# Side-chain swaps in a minibinder against a bacterial cold shock domain

An exposed phenylalanine, with a second one nearby on the same strand, marks the binding site on the target, a cold shock domain-containing protein from Gammaproteobacteria. Aliphatic side chains adjoin the pair, and lysines and arginines lie around them.

Target sequence: MPIDKGYINAYIEHKGFGFIRREKGRDVLFTIDVLEDKYDTNNLQLKPEVEFDYETTDKGPRATAVRFVYES

Starting minibinder, 74 residues: SPADISVRLVDDRFRITFRGRRYVLDPADAGRPQSPLVQLFGQVEDDQWFANVEDRAFLFIVDGDRVRVEDDNN

Predicted structure:
Amino acid sequence: MPIDKGYINAYIEHKGFGFIRREKGRDVLFTIDVLEDKYDTNNLQLKPEVEFDYETTDKGPRATAVRFVYES
Amino acid sequence: SPADISVRLVDDRFRITFRGRRYVLDPADAGRPQSPLVQLFGQVEDDQWFANVEDRAFLFIVDGDRVRVEDDNN
Repeated sequence: MPIDKGYINAYIEHKGFGFIRREKGRDVLFTIDVLEDKYDTNNLQLKPEVEFDYETTDKGPRATAVRFVYES
Repeated sequence: SPADISVRLVDDRFRITFRGRRYVLDPADAGRPQSPLVQLFGQVEDDQWFANVEDRAFLFIVDGDRVRVEDDNN
């Protein structure tokens, strides 16, 4: 399963989806159901860094699991 | 559709008029860096594309040659 890194660049709260921006490659669609369990979605506005699993679909890359990077 | 925006699909590109200003977004460039004022993120569902234009977010809904626009402000 391909894995990549990026940050949450857009999040549409009332639709329950967003896009991850990568340094290389196209933006990756995600839905809130694939986010790390119990993550506070209010923090998505801060454009947090993420690692994610993804698949290629006929509509472009789509995340299948999203994990947040906690660095100090 | 929102009163201040119109969108057409011409030569396989979105031609946007918003607040009297014109922009072009190419679906082939979706999800790639574009400009500070316009960004086509990608396809969300069937014929639905998500974009930022200036300070607003829109869903472009393609139906044949027509494009309907929903204002999806966050």

All structures and binding effects described here are computational predictions, and none comes from experiment.

In the starting complex, binder residues Phe41, Val44 and Phe50 cover a nonpolar patch formed by target Ala10, Ile12, Phe17 and Phe19. The binder loop from Ala30 to Arg32 runs along target Arg26 and Asp27, while binder Gln39, Gln43, Glu70 and Asp72 meet target Arg21, Lys59, Lys15 and His14, respectively. Each design is made from the running best and compared with it.

## Asn74 to Leu

Asn74, the binder's C-terminal residue, has no lasting contact with the target. Its swap to Leu is predicted to be neutral, and the starting design remains the running best. The leucine also finds no partner, which probably explains why the added hydrophobicity brings nothing.

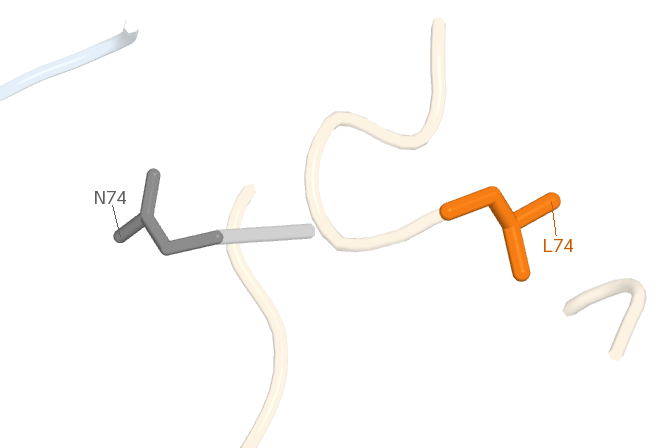
Asn74 to Leu, with the old side chain in gray overlaid on the new pose and the new one in orange; target residues, otherwise blue, are too distant to appear. Throughout, dashed lines are the polar contacts of just the one model drawn; the text follows the consensus of the predictions, so the two can differ.

## Ala57 to Tyr

Binder Ala57 sits on strand 6 and makes no consistent contact with the target. With Tyr here, predicted affinity rises, and this design becomes the running best. The ring rests against target Ala10 and Ile12, likely covering nonpolar surface that a methyl group cannot reach.

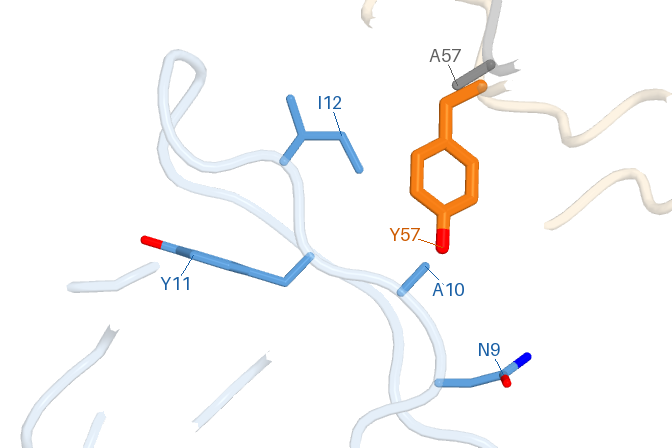
Ala57 to Tyr, with target Asn9, Ala10, Tyr11 and Ile12.

## Gln43 to Asp and Glu70 to Ala

Gln43, on binder strand 4, lies against target Lys59, and Glu70, on strand 7, forms a salt bridge with target Lys15. Swapping them to Asp and Ala, respectively, is expected to reduce affinity sharply, and neither is kept. The binder can no longer be placed reliably on the target. Alanine cannot pair with Lys15, a plausible cost, but the effects of the two swaps cannot be separated.

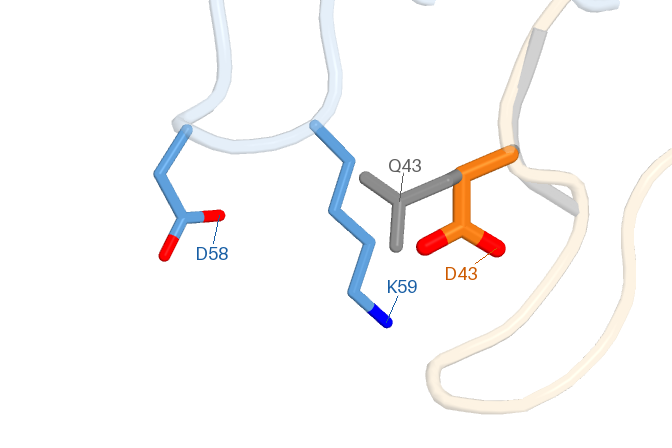
Gln43 to Asp, with target Asp58 and Lys59.

## Gly31 to Arg and Arg32 to Asp

In the binder loop, Gly31 shares a backbone hydrogen bond with target Asp27, and Arg32 leans on target Arg26 despite their like charges. Arg at 31 together with Asp at 32 is predicted to destabilize the complex severely, so the running best stands. No dependable binding arrangement emerges. Aspartate could in principle complement Arg26, but no such benefit is evident in this combination.

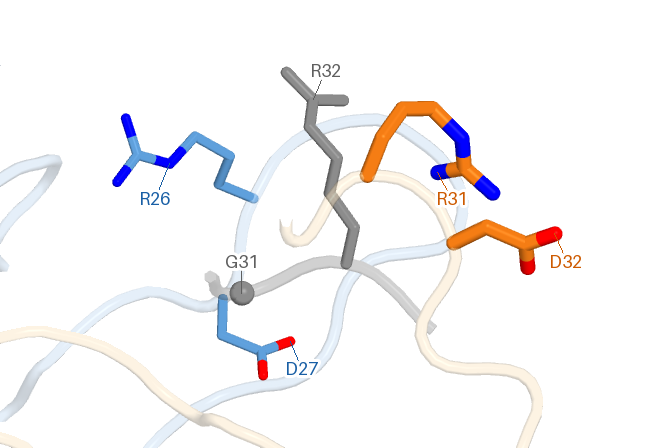
Gly31 to Arg and Arg32 to Asp, overlaid on the earlier pose, with target Arg26 and Asp27.

## Arg68 to Lys

Arg68, on binder strand 7, does not engage the target. Predicted affinity is essentially unchanged with Lys, and the swap is not adopted. Lysine preserves the charge and likewise stays out of the interface.

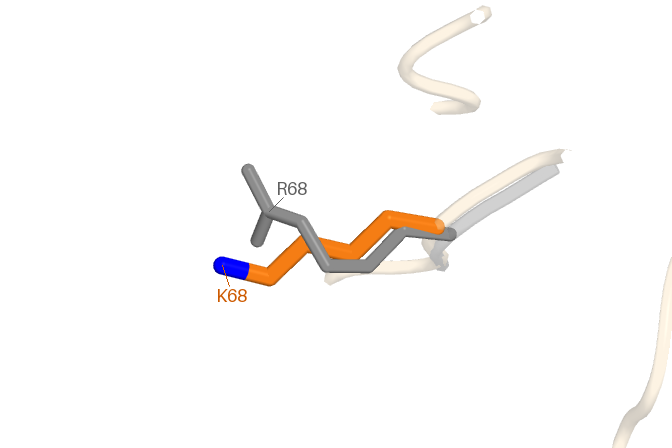
Arg68 to Lys, with no target residue near enough to show.

## Tyr57 to Thr

Threonine replaces binder Tyr57, whose ring covers target Ala10 and Ile12. This design is expected to be a much weaker binder, and tyrosine stays. Thr57 only grazes Ile12. The lost coverage may contribute in this background, as may the shape of threonine, which branches at the β-carbon, next to the backbone.

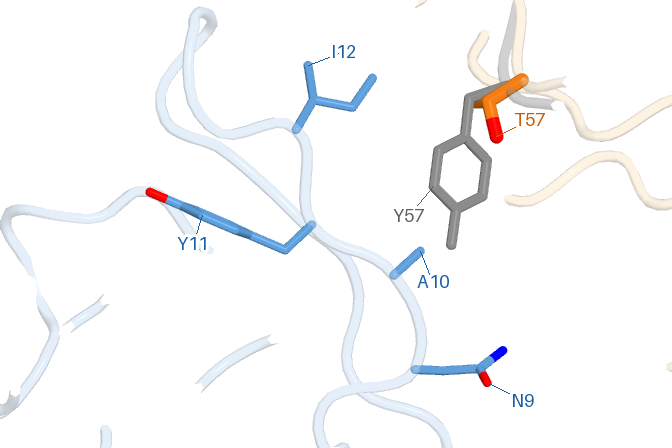
Tyr57 to Thr, with target residues Asn9 through Ile12.

## Gly31 to Arg

Binder Gly31, whose backbone bonds to that of target Asp27, now changes to Arg while Arg32 is retained. Predicted affinity falls steeply, and the swap is discarded. The binder's position is uncertain, so new contacts cannot be assigned. This swap alone is enough for a large loss, suggesting that the loop needs the small size or backbone freedom of glycine.

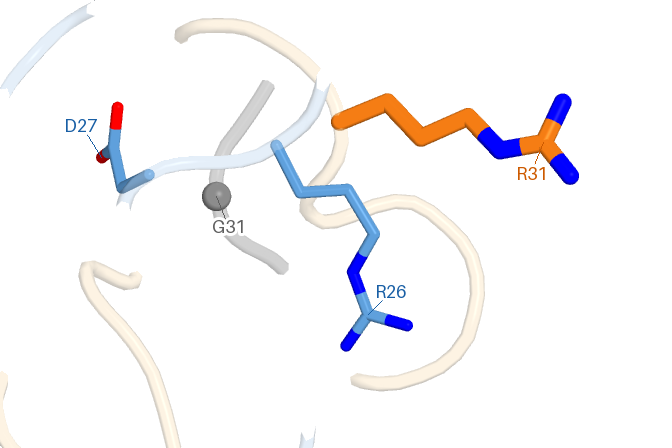
Gly31 to Arg, overlaid on the earlier pose, with target Arg26 and Asp27.

## Gly31 to Tyr and Glu70 to Gln

This design puts Tyr at binder Gly31, the backbone partner of target Asp27, and Gln at binder Glu70, the charge partner of target Lys15. The pair is predicted to be strongly deleterious and is dropped. Again there is no trustworthy pose. The result fits a need for glycine at 31, although neutralizing Glu70 may also matter.

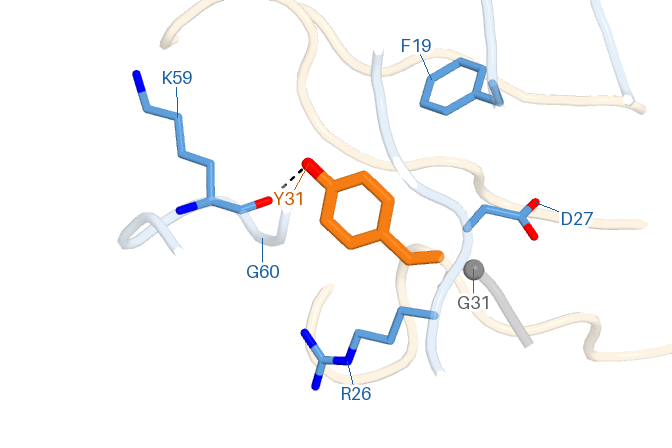
Gly31 to Tyr, with nearby target residues including Phe19, Arg26, Asp27 and Lys59.

## Gln43 to Asp and Asp72 to Asn

Binder Gln43 contacts target Lys59, while Asp72, in the binder's C-terminal loop, rests on target His14 and hydrogen-bonds to it. Changing them to Asp and Asn, respectively, is expected to reduce affinity greatly, and neither is carried forward.

Asp43 stays against Lys59 and gains a salt bridge to it, whereas Asn72 leaves His14 for target Ile12. A new salt bridge thus does not guarantee a gain, perhaps because an exposed ion pair barely repays the cost of shedding water. Both designs containing Asp43 fare poorly, but neither isolates it.

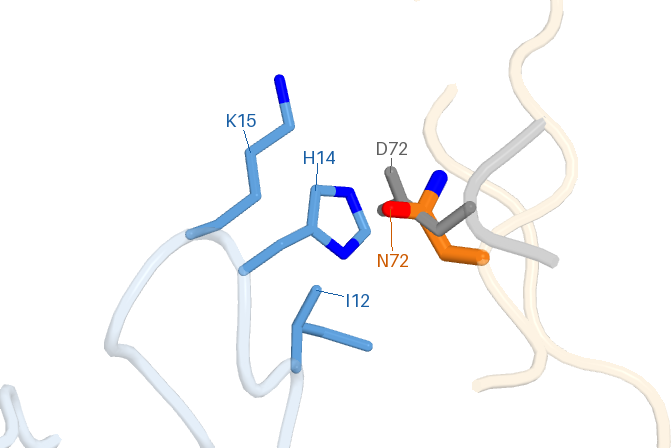
Asp72 to Asn, with target Ile12, His14 and Lys15.

## Phe50 to Leu

Phe50, on binder strand 5, sits among target Ile12, Phe17 and Phe19. The swap to Leu is predicted to stabilize the complex and enters the running best. Leu50 touches the same residues, and binder Asp72 now also contacts target Lys15. The smaller, more flexible side chain may fit the target's rings better and let neighboring parts of the binder settle closer.

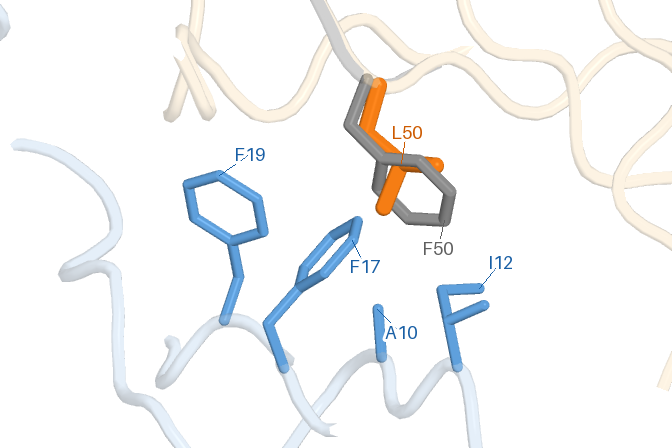
Phe50 to Leu, with target Ala10, Ile12, Phe17 and Phe19.

## Tyr57 to Ser and Asp72 to Leu

Binder Tyr57 lies over target Ala10 and Ile12, and binder Asp72 touches target Ile12 and Lys15 while hydrogen-bonding to His14. Together, Ser at 57 and Leu at 72 are expected to enhance affinity, and both are carried forward.

Ser57 merely brushes Ile12, but Leu72 nestles against Ile12, His14 and Lys15, and binder Pro33 comes to rest on target Arg21. Leucine may take over the burial of Ile12, making the tyrosine dispensable while removing a charge from beside nonpolar surface. Neither swap is tested alone, so the credit belongs to the pair.

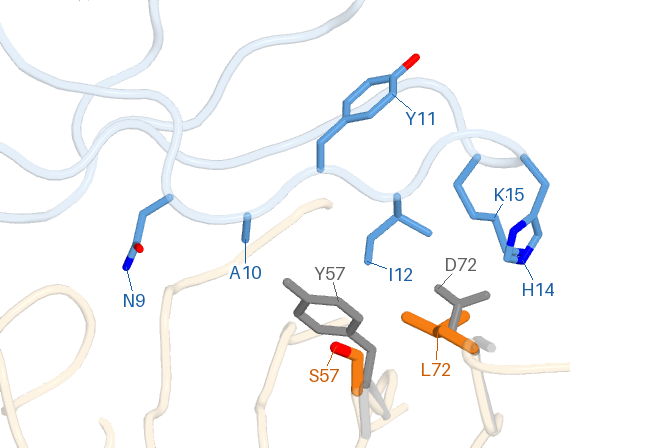
Tyr57 to Ser and Asp72 to Leu, with target residues including Ala10, Ile12, His14 and Lys15.

## Ala28 to Glu

Binder loop residue Ala28 hydrogen-bonds through its backbone to target Arg26. A swap to Glu is predicted to be neutral, leaving the running best as it is. The backbone bond persists and the carboxylate forms no salt bridge, so the side chain appears to matter little.

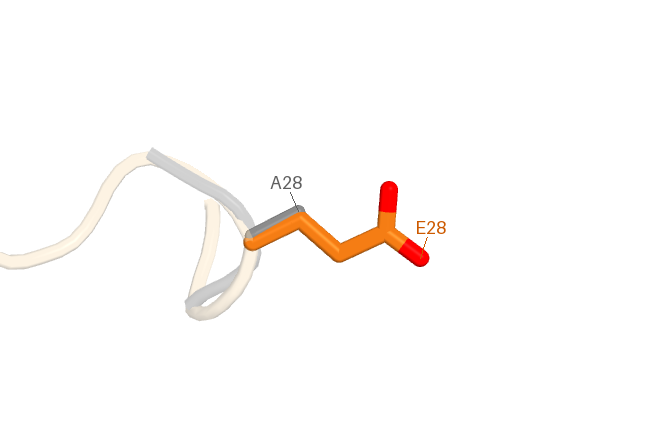
Ala28 to Glu, with no target residue close enough to be drawn.

## Ser57 to Ile

Isoleucine replaces binder Ser57, which has only marginal contact with target Ile12. Predicted affinity falls, and serine is retained. Despite its size, Ile57 engages Ile12 no better, and binder Pro33 loses its contact with target Arg21. The branched side chain may shift the binder without burying useful surface.

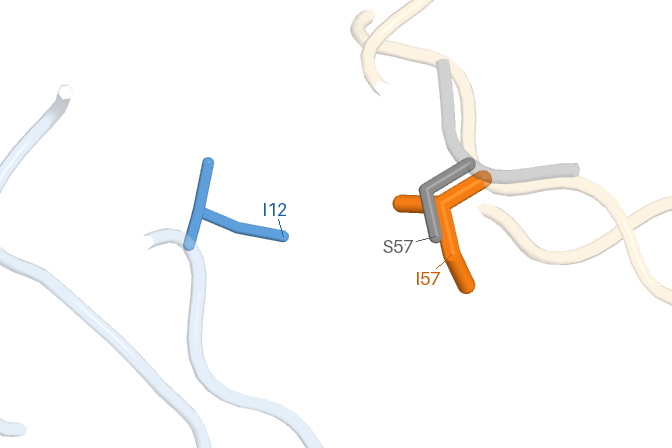
Ser57 to Ile, with target Ile12.

## Ser57 to Val

The same binder serine, at the edge of target Ile12, changes to Val. This design is expected to be a far weaker binder and is set aside. Val57 also just skims Ile12, so the contacts do not explain the loss. Thr, Ile and Val are all β-branched and all lose to the residue they replace, which suggests that this shape suits the position poorly.

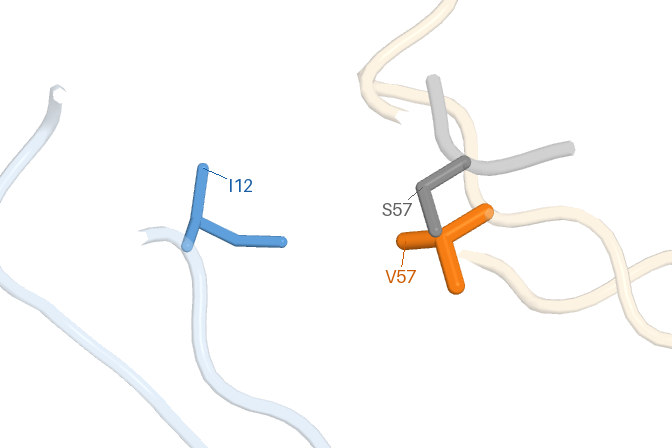
Ser57 to Val, with target Ile12.

## Glu45 to Val

Glu45, on binder strand 4, makes only glancing contact with target Lys59. Predicted affinity holds steady with Val, and the swap is not kept. Valine is just as peripheral, implying that the glutamate's charge contributes little despite the nearby lysine.

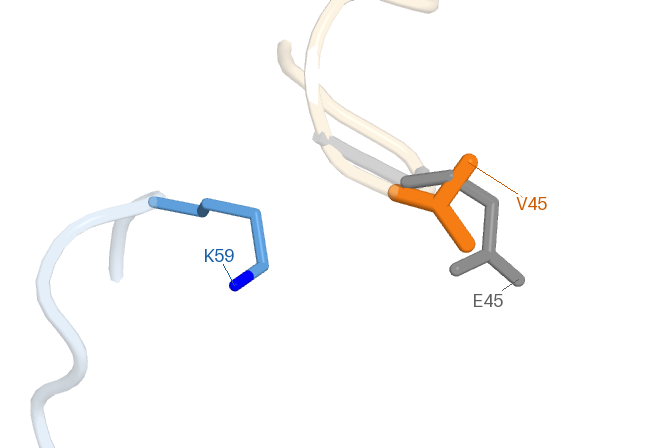
Glu45 to Val, with target Lys59.

## Pro33 to Gln

Binder loop residue Pro33 rests against target Arg21. Its swap to Gln is predicted to destabilize the complex, so proline remains. Gln33 hydrogen-bonds to Arg21 instead, which apparently does not make up for the proline ring's packing or its restraint of the loop.

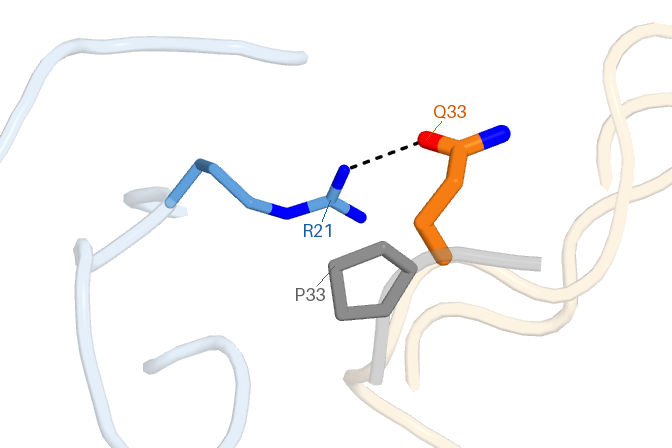
Pro33 to Gln, with target Arg21.

## Val44 to Tyr and Glu45 to Gln

On binder strand 4, Val44 contacts target Phe17 and Phe19, and Glu45 scarcely reaches target Lys59. With Tyr at 44 and Gln at 45, affinity is expected to stay about the same, and the running best is unchanged.

Tyr44 keeps Phe17 but exchanges Phe19 for target Lys15, and Gln45 has no stable partner. Elsewhere, binder Leu59 gains contact with Lys15, while binder Pro33 parts from target Arg21. These gains and losses may roughly cancel.

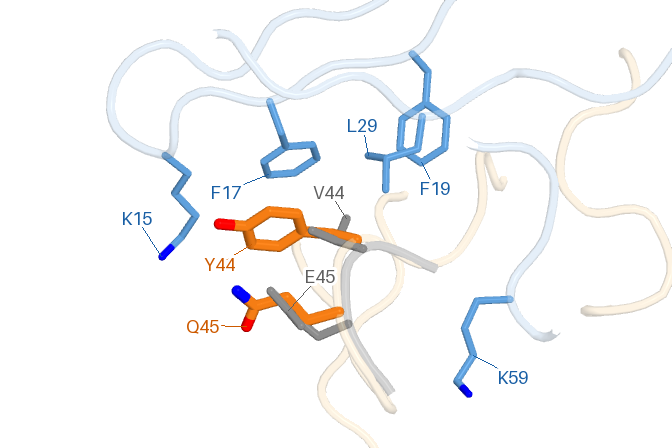
Val44 to Tyr and Glu45 to Gln, with target Lys15, Phe17, Phe19, Leu29 and Lys59.

## The final design: Phe50 to Leu, Ala57 to Ser and Asp72 to Leu

The best design overall carries these three swaps relative to the start and is expected to be a much stronger binder.

Final sequence: SPADISVRLVDDRFRITFRGRRYVLDPADAGRPQSPLVQLFGQVEDDQWLANVEDRSFLFIVDGDRVRVEDLNN

Its interface is modelled with confidence and retains most of the starting contacts. In addition to those of Leu72, it shows binder Ala28 bonding through its backbone to target Arg26, binder Pro33 lying on target Arg21, and binder Asp46 forming a salt bridge with target Lys59.

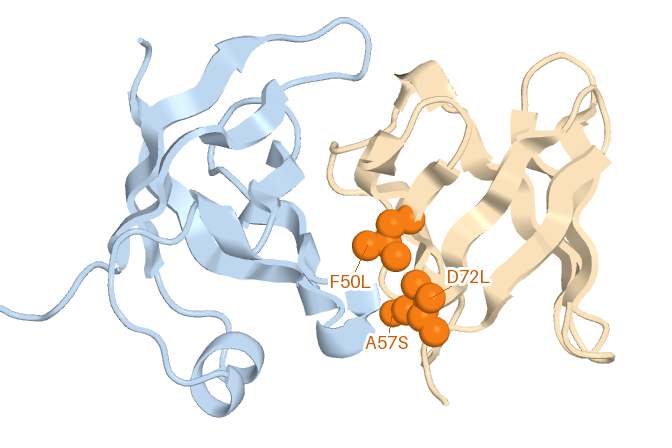
The final complex, with the target in pale blue, the binder in pale orange, and the side chains of binder Leu50, Ser57 and Leu72 as orange spheres.

## What this target wants from a binder

The predictions favor nonpolar cover for target Ala10, Ile12, Phe17 and Phe19, supplied by binder Phe41, Val44 and Leu50. Fit appears to count for more than size, since Leu outperforms Phe at 50. At the Ile12 edge, they favor Tyr over Ala or Thr at binder position 57 when Asp72 is present, and favor Ser57 paired with Leu72 further still.

Around this patch, the favored design holds a loop against target Arg26 and Asp27 through backbone hydrogen bonds, with Gly at binder position 31 and Pro at 33. It also keeps binder Gln39, Gln43, Asp46 and Glu70 facing the target's basic residues, although none of these is tested singly.

The predictions argue against bulky residues at binder position 31, β-branched residues at 57 and Gln at 33, and more tentatively against Asp at 43 or loss of the charge at 70. The swaps tried at 28, 45, 68 and 74, where side chains have little or no contact with the target, leave predicted affinity about where it is.